# Side-chain swaps in a nanobody modelled against a glyoxalase-family protein

The starting design is a 116-residue nanobody (VHH) that lies across several strands of its target, a glyoxalase/fosfomycin resistance/dioxygenase domain-containing protein, and reaches the adjoining loops and helices.

Target sequence: MDFSFIAGFGPIGTVDSTSHDFWAGALGIPFEEAAPRYFHTEEVAGARAFAIWPLDQAAEATFGTPEWPADRPVPQAWIEFDVASPEAVAPAVEELRAKGLEILVEAHEEPWGQTTSRLQSPEGLLVGVSHTPWMHEPG

Starting nanobody: QLQLVESGGGLVQAGGSLRLSCTASGSIYLMGWFRQGPGKEREFVAVISWKRGGTYYVDSVKGRFTISRDNAKNTLYLQMNSLKSEDTAVYYCAARLPFPNPYMYWGKGTRVTVSS

Predicted complex (target, then binder):
Amino acid sequence: MDFSFIAGFGPIGTVDSTSHDFWAGALGIPFEEAAPRYFHTEEVAGARAFAIWPLDQAAEATFGTPEWPADRPVPQAWIEFDVASPEAVAPAVEELRAKGLEILVEAHEEPWGQTTSRLQSPEGLLVGVSHTPWMHEPG
Amino acid sequence: QLQLVESGGGLVQAGGSLRLSCTASGSIYLMGWFRQGPGKEREFVAVISWKRGGTYYVDSVKGRFTISRDNAKNTLYLQMNSLKSEDTAVYYCAARLPFPNPYMYWGKGTRVTVSS
């Protein structure tokens, strides 16, 4: 599979203020609070977005529930890679499955036209393989 | 809590034009329009990335609809030209948290009726 860019990167945040105190307070990263406890910026180069993604929100997106499963490693960070087309996401997922990797979120089209999939890395990172149409096309 | 308020719906003849507006009460990252026609499921229409300006449209509206925003008014627009009877729907303003978080906020909708 060929990646076009890193769509996003950041920490999986605590449900309290601890993560925000470090990333925003100590490091001075210029977040905006996009929703309660969800901090996001597009002003740090290297990826399309950098965000503190609270664990309960990441669990909801991955498993449909706010509790991260007790039998799985708790991720410390998330990273999302975009492929060149929506049609390339499902083959990428099948390539990963054929290598023996567990897929947490199957390739699917979301309401906004994004195609997404998710798995965990050996380090426990929450990894996305996606196509995000508005990041590929100029407005 | 982000609030979204749509306006601009109404009755229009086929071939006509209409502009929808949606005002947001807070910070915006991704906003767009969905619609629900009679007896149909809610479907995606268009999206704009607030800061970068990237857009994406469902194929059935490309070339006819234009999504835009006014940062100063915290307002999203949908310019609908060359309207067809199949565009008849309740149009919903929606906002999404920035990627990768898929959480969504919804407006109450505004009705567009295209008469043949």

Residues are numbered sequentially along each chain, not by an antibody scheme. The binder's third hypervariable loop rests on the strands, with Pro98, Phe99 and Pro100 covering target residues that include Tyr38, Trp53 and Glu80. Binder Phe34, Phe44 and Val47 gather around target Trp112, while binder Lys51 and Arg52 pair with target glutamates. All structures and changes in binding described here are computed, not measured.

Each variant is compared with the parent sequence, the best design up to that point.

## 1. Glycine 32 to tryptophan

Binder Gly32 only grazes target Trp112. The complex with the tryptophan variant is predicted to be far less tight than the parent's, and the swap is dropped. No reliable pose emerges, so the new contacts are unknown, though there may simply be no room for an indole ring here.

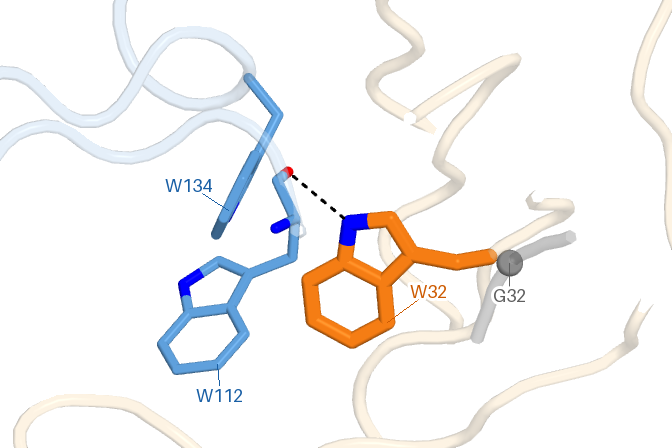
Glycine 32 to tryptophan near target Trp112 and Trp134, with the old residue gray, the new one orange and target residues blue. Here and below, any dashes link polar atoms that lie close in one sampled model; the text follows the consensus of the predictions, so the two can differ.

## 2. Proline 98 to glycine

Binder Pro98 rests against target Ala34, Tyr38 and His40, and its backbone hydrogen-bonds to Tyr38. The glycine variant is expected to be far better able to bind, and it becomes the parent sequence.

Gly98 makes only glancing contact with those strand residues. Elsewhere, binder Tyr29 leaves target Glu32 and Ala34 for Glu42 and a hydrogen bond to Trp134, which binder Ser49 now also meets. Removing the rigid proline ring may let the loop relax and the binder settle differently.

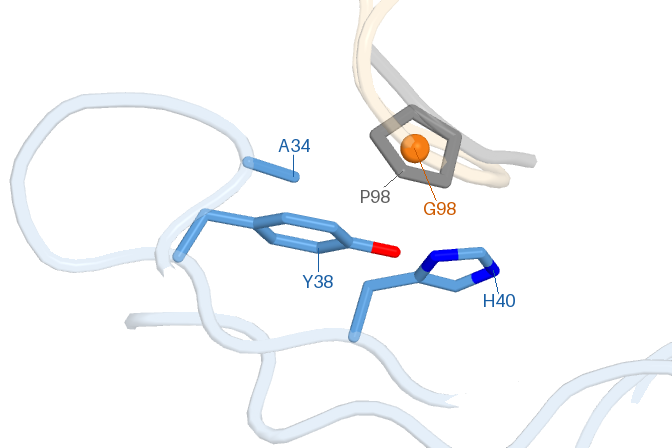
Proline 98 to glycine, with target Ala34, Tyr38 and His40.

## 3. Methionine 31 to tryptophan

Binder Met31 has little contact with target Trp112. With tryptophan in its place, modelled binding weakens, and the parent stands. The new ring scarcely reaches Trp112 either. Binder Leu30 gains contact with that residue, but binder Ser49 and Lys51 lose their packing against target Trp134 and Glu42, respectively, suggesting that the bulk disturbs its neighbors.

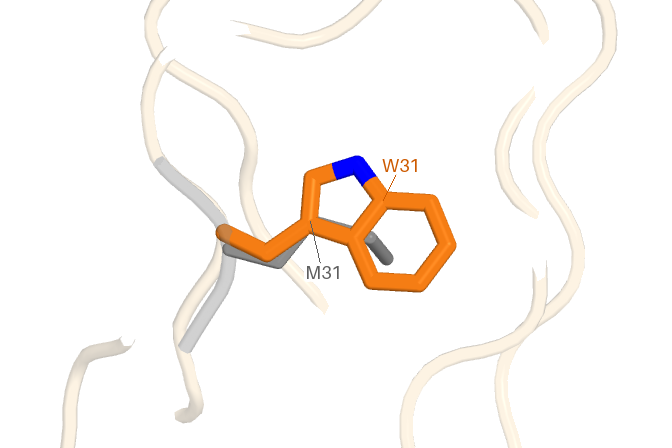
Methionine 31 to tryptophan, with no target residue near enough to be drawn.

## 4. Asparagine 101 to proline

Binder Asn101 lies against target Tyr38. The proline variant is computed to bind about as tightly as the parent, which is retained. Proline keeps that contact, so the amide seems dispensable, and the loss of packing between binder Tyr56 and target Gly113 has no evident cost.

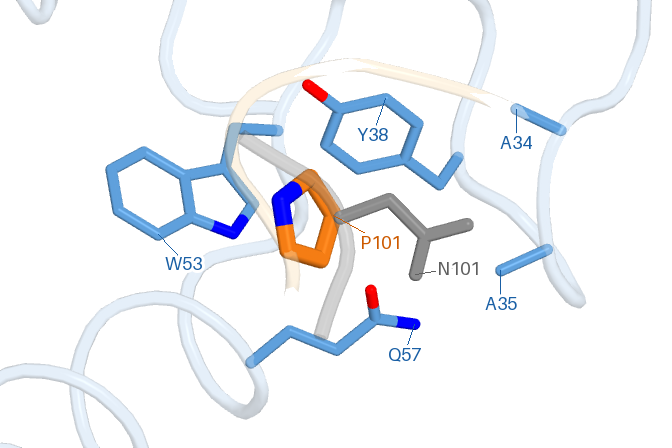
Asparagine 101 to proline, with target Ala34, Ala35, Tyr38, Trp53 and Gln57.

## 5. Lysine 51 to arginine

Binder Lys51 touches target Glu42 and forms a salt bridge with Glu43. The swap is predicted to leave the binder about as able to bind, so lysine stays. Arginine preserves both interactions and adds packing against Glu43. Either long, positive side chain appears to suit this acidic loop.

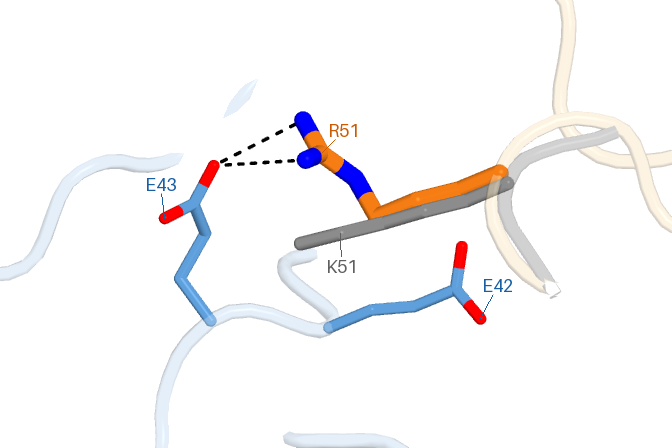
Lysine 51 to arginine, beside target Glu42 and Glu43.

## 6. Tyrosine 29 to phenylalanine and leucine 30 to phenylalanine

Binder Tyr29 contacts target His40 and Glu42 and hydrogen-bonds to Trp134, against which binder Leu30 sits. When both swaps are applied, binding is expected to weaken greatly, and neither is kept.

Phe29 extends its contacts to target Glu32 and Ala34 but lacks the hydroxyl for the hydrogen bond. Phe30 stays on Trp134, while binder Ser49 comes away from it. The missing bond or crowding at position 30 could be responsible.

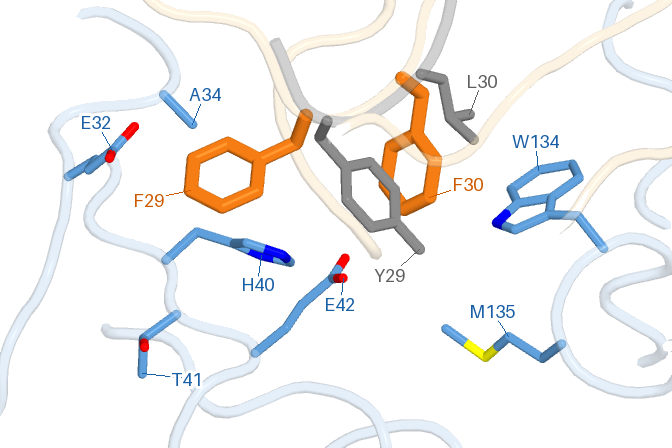
Tyrosine 29 and leucine 30 each to phenylalanine, with target residues including Glu32, His40, Glu42 and Trp134.

## 7. Arginine 52 to glutamate and leucine 97 to threonine

Binder Arg52 forms a salt bridge with target Glu42 but also presses against the similarly charged target Arg48. Binder Leu97 touches target Ala34. The resulting complex is predicted to be tighter, and both swaps enter the parent sequence.

Thr97 keeps the Ala34 contact and adds a hydrogen bond to its backbone, and binder Leu30 gains target Trp112. Glu52 sheds the repulsion from Arg48 but now sits near the negative Glu42. The new bond may outweigh a mixed electrostatic exchange, although neither swap can be credited alone.

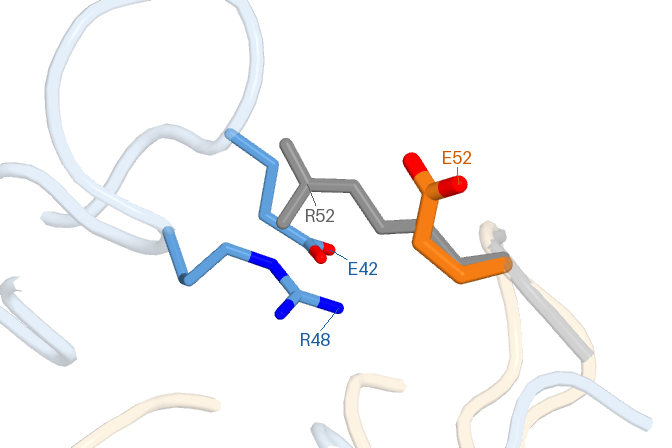
Arginine 52 to glutamate, with target Glu42 and Arg48.

## 8. Serine 49 to arginine and glycine 54 to serine

Binder Ser49 sits against target Trp134, while binder Gly54 skims that residue and the target's last three. Together the swaps are expected to leave the binder far less able to bind, and they are set aside.

Arg49 retains Trp134 and gains a salt bridge to target Glu42, Ser54 remains peripheral, and binder Phe99 loses contact with Trp134. Crowding around that tryptophan may cost more than the ion pair returns, but an effect of Ser54 cannot be excluded.

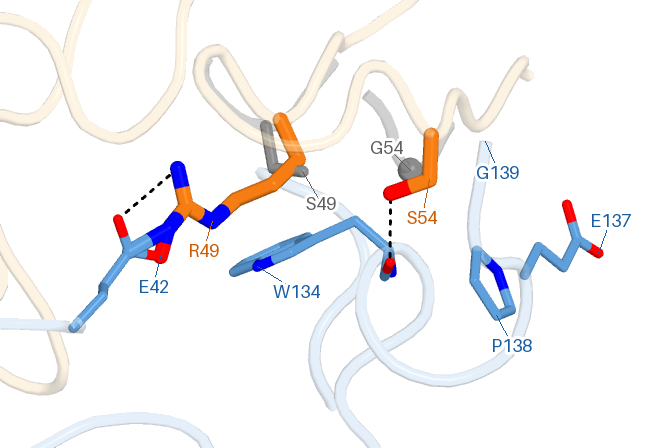
Serine 49 to arginine and glycine 54 to serine, with target Glu42, Trp134, Glu137, Pro138 and Gly139.

## 9. Serine 49 to aspartate

Here binder Ser49, which abuts target Trp134, changes alone. Predicted binding weakens sharply, so serine is retained. Asp49 still meets Trp134 but brings negative charge near target Glu42. Binder Phe99 again loses Trp134, and binder Tyr103 loses target Ala35. Repulsion probably compounds the poor fit of a larger side chain.

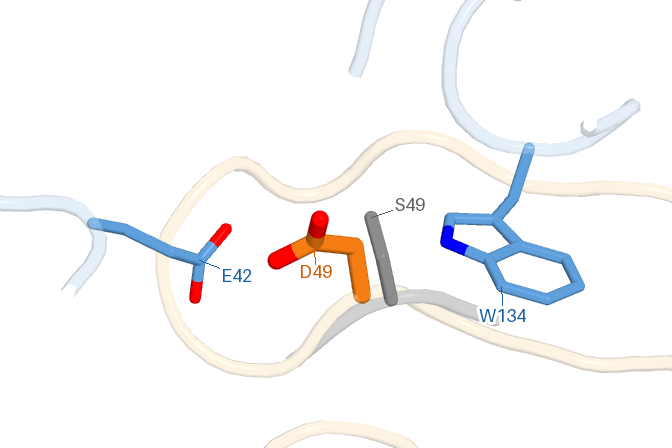
Serine 49 to aspartate, with target Glu42 and Trp134.

## 10. Arginine 96 to phenylalanine and asparagine 101 to alanine

Binder Arg96 lies against target Trp112, and binder Asn101 now only brushes target Ala34, Ala35 and Tyr38. The modelled complex is far less tight, leaving the parent unchanged.

Phe96 contacts Trp112, but binder Val47 and Ala94 no longer do, and Ala101 hardly reaches the target. Since position 101 tolerated proline, disrupted packing around Trp112 is the likelier cause, though the pair does not prove it.

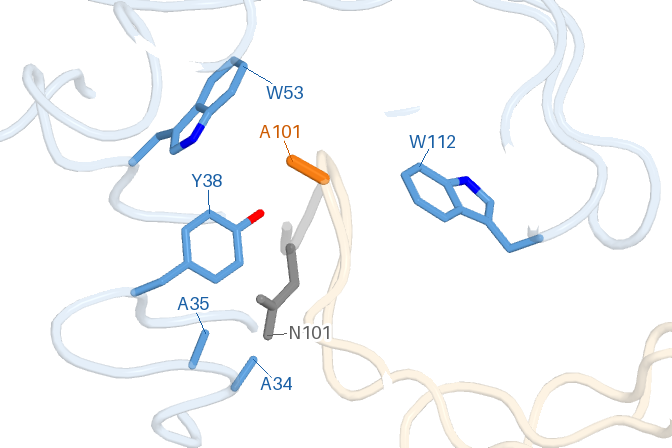
Asparagine 101 to alanine, with target Ala34, Ala35, Tyr38, Trp53 and Trp112.

## 11. Tyrosine 103 to tryptophan

Binder Tyr103 covers target Ala35 and Pro36. The variant is predicted to be about as able to bind as the parent and is not carried forward. Tryptophan covers the same two residues, suggesting that either aromatic face is enough for this small nonpolar patch.

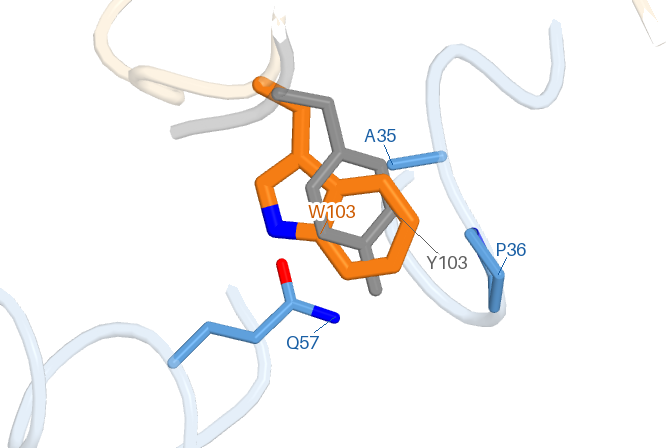
Tyrosine 103 to tryptophan, with target Ala35, Pro36 and Gln57.

## 12. Methionine 104 to glutamate

Binder Met104 leans on Pro111 and Trp112 in a target loop. With glutamate there, binding is expected to strengthen, and this variant becomes the parent sequence. Glu104 gives up Pro111 but stays against Trp112 and hydrogen-bonds to it. A carboxylate can accept a bond from an indole NH, which plausibly explains the gain.

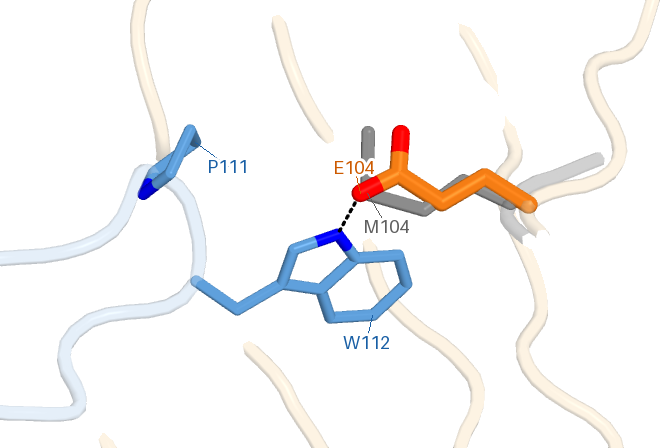
Methionine 104 to glutamate, with target Pro111 and Trp112.

## 13. Alanine 94 to glycine

Binder Ala94 is one of the residues surrounding target Trp112. The computed complex with glycine is about as tight as before, and alanine stays. Gly94 all but loses the contact, while binder Trp106 gains one with Trp112, perhaps compensating for the missing methyl group.

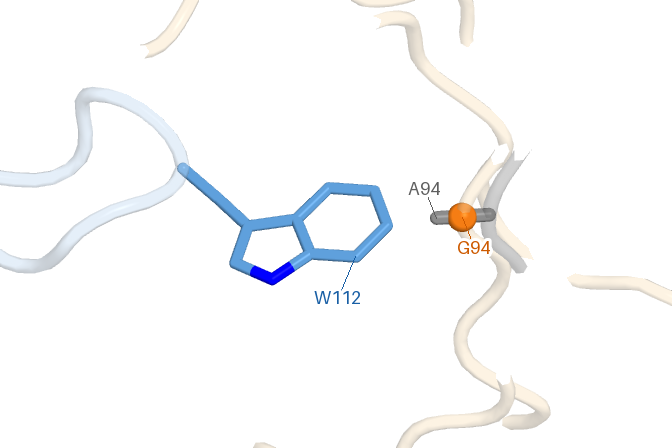
Alanine 94 to glycine, beside target Trp112.

## 14. Serine 49 to phenylalanine

Binder Ser49 still adjoins target Trp134 in the current parent. Phenylalanine is predicted to leave the binder far less able to bind and is not adopted.

The ring touches target Glu42 and Trp134, but binder Phe99 loses Trp134 and binder Asn101 loses a hydrogen bond to the backbone of target Ala34. Positive, negative and aromatic replacements all accompany the same Phe99 loss, which points to size as the shared problem.

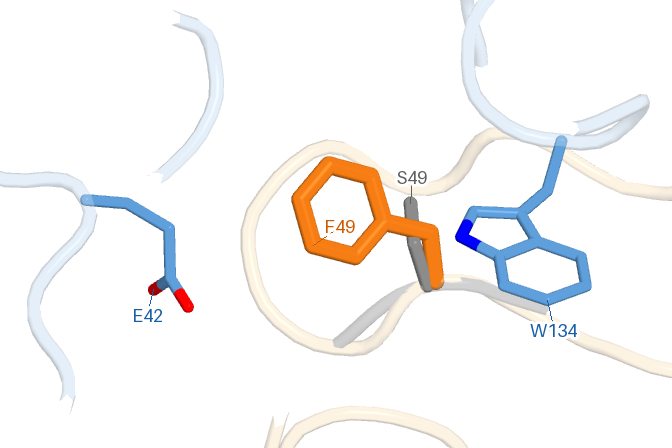
Serine 49 to phenylalanine, with target Glu42 and Trp134.

## 15. Tyrosine 29 to glutamate and glycine 54 to aspartate

Binder Tyr29 touches target His40, Glu42 and Trp134, hydrogen-bonding to the last, while binder Gly54 lies at the fringe of the interface. Under these swaps, modelled binding weakens greatly, and the parent is kept.

Glu29 bonds to His40 instead, and Asp54 meets Trp134. Binder Leu30 and Ser49 lose target Trp112 and Trp134, respectively. As in variant 6, the tyrosine's hydrogen bond may be missed, though two more negative charges near an acidic surface could also matter.

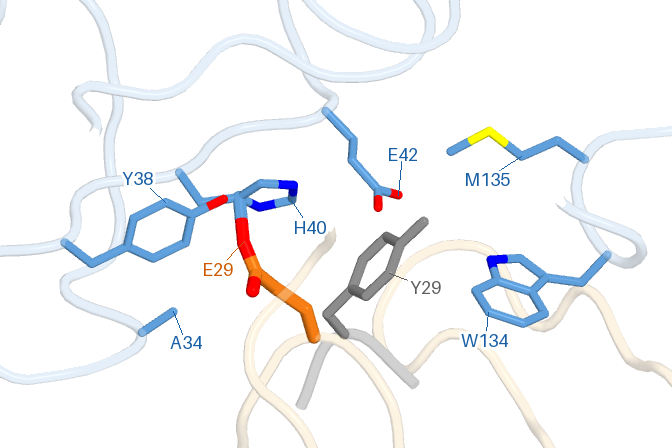
Tyrosine 29 to glutamate, with target residues including Ala34, His40, Glu42 and Trp134.

## 16. Valine 47 to tyrosine and phenylalanine 99 to leucine

Binder Val47 contacts target Trp112, and binder Phe99 nestles among target Ala7, Ala49, Glu80, Trp134 and Met135. This complex is predicted to be far less tight, so neither swap is retained.

Tyr47 adds a hydrogen bond to the Trp134 backbone, but binder Phe44 loses Trp112. Leu99 gives up target Ala49 and Trp134 while gaining Thr132 and a backbone bond to His40. The added bonds apparently cannot replace the lost aromatic packing, and either swap could be the cause.

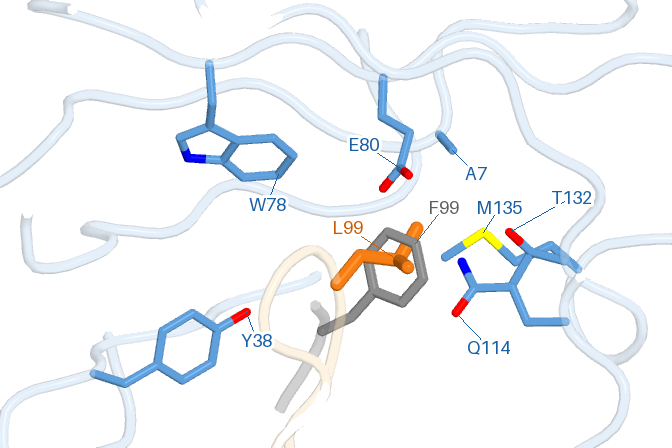
Phenylalanine 99 to leucine, with target residues including Ala7, Tyr38, Glu80, Thr132 and Met135.

## The best design and what the predictions favor

Variant 12 is the best overall, with far stronger predicted binding than the start. It combines proline 98 to glycine, arginine 52 to glutamate, leucine 97 to threonine and methionine 104 to glutamate.

Final nanobody: QLQLVESGGGLVQAGGSLRLSCTASGSIYLMGWFRQGPGKEREFVAVISWKEGGTYYVDSVKGRFTISRDNAKNTLYLQMNSLKSEDTAVYYCAARTGFPNPYEYWGKGTRVTVSS

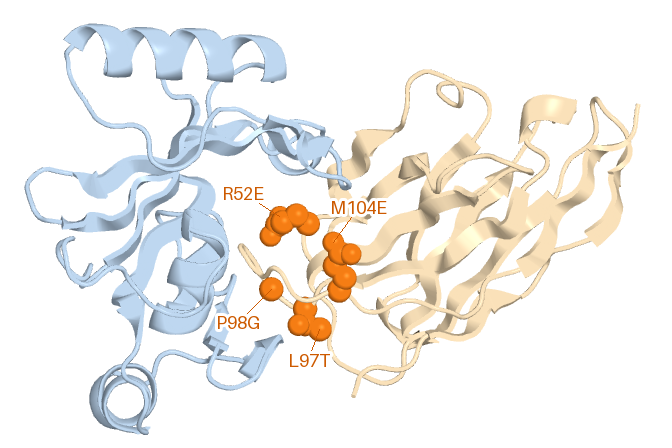
The final complex, with the target pale blue, the binder pale orange and side chains that differ from the start as orange spheres.

The predictions favor a binder fitted closely around two target tryptophans. Trp112 is enclosed by binder Leu30, Phe34, Phe44, Val47, Ala94 and Arg96, with a hydrogen-bonding glutamate preferred to methionine at 104. Trp134 is met by binder Tyr29, Leu30, a small serine at 49 and the ring of Phe99, although the evidence for positions 29, 30, 47, 96 and 99 comes from paired swaps.

Along the target's strands, the models favor flexible glycine at binder position 98, and threonine at 97 together with glutamate at 52. They accept lysine or arginine at 51, tyrosine or tryptophan at 103, glycine at 94 and proline at 101. They disfavor tryptophan at 31 or 32 and larger side chains at 49. Extra salt bridges and hydrogen bonds did not rescue variants that disturbed the packing around the two tryptophans.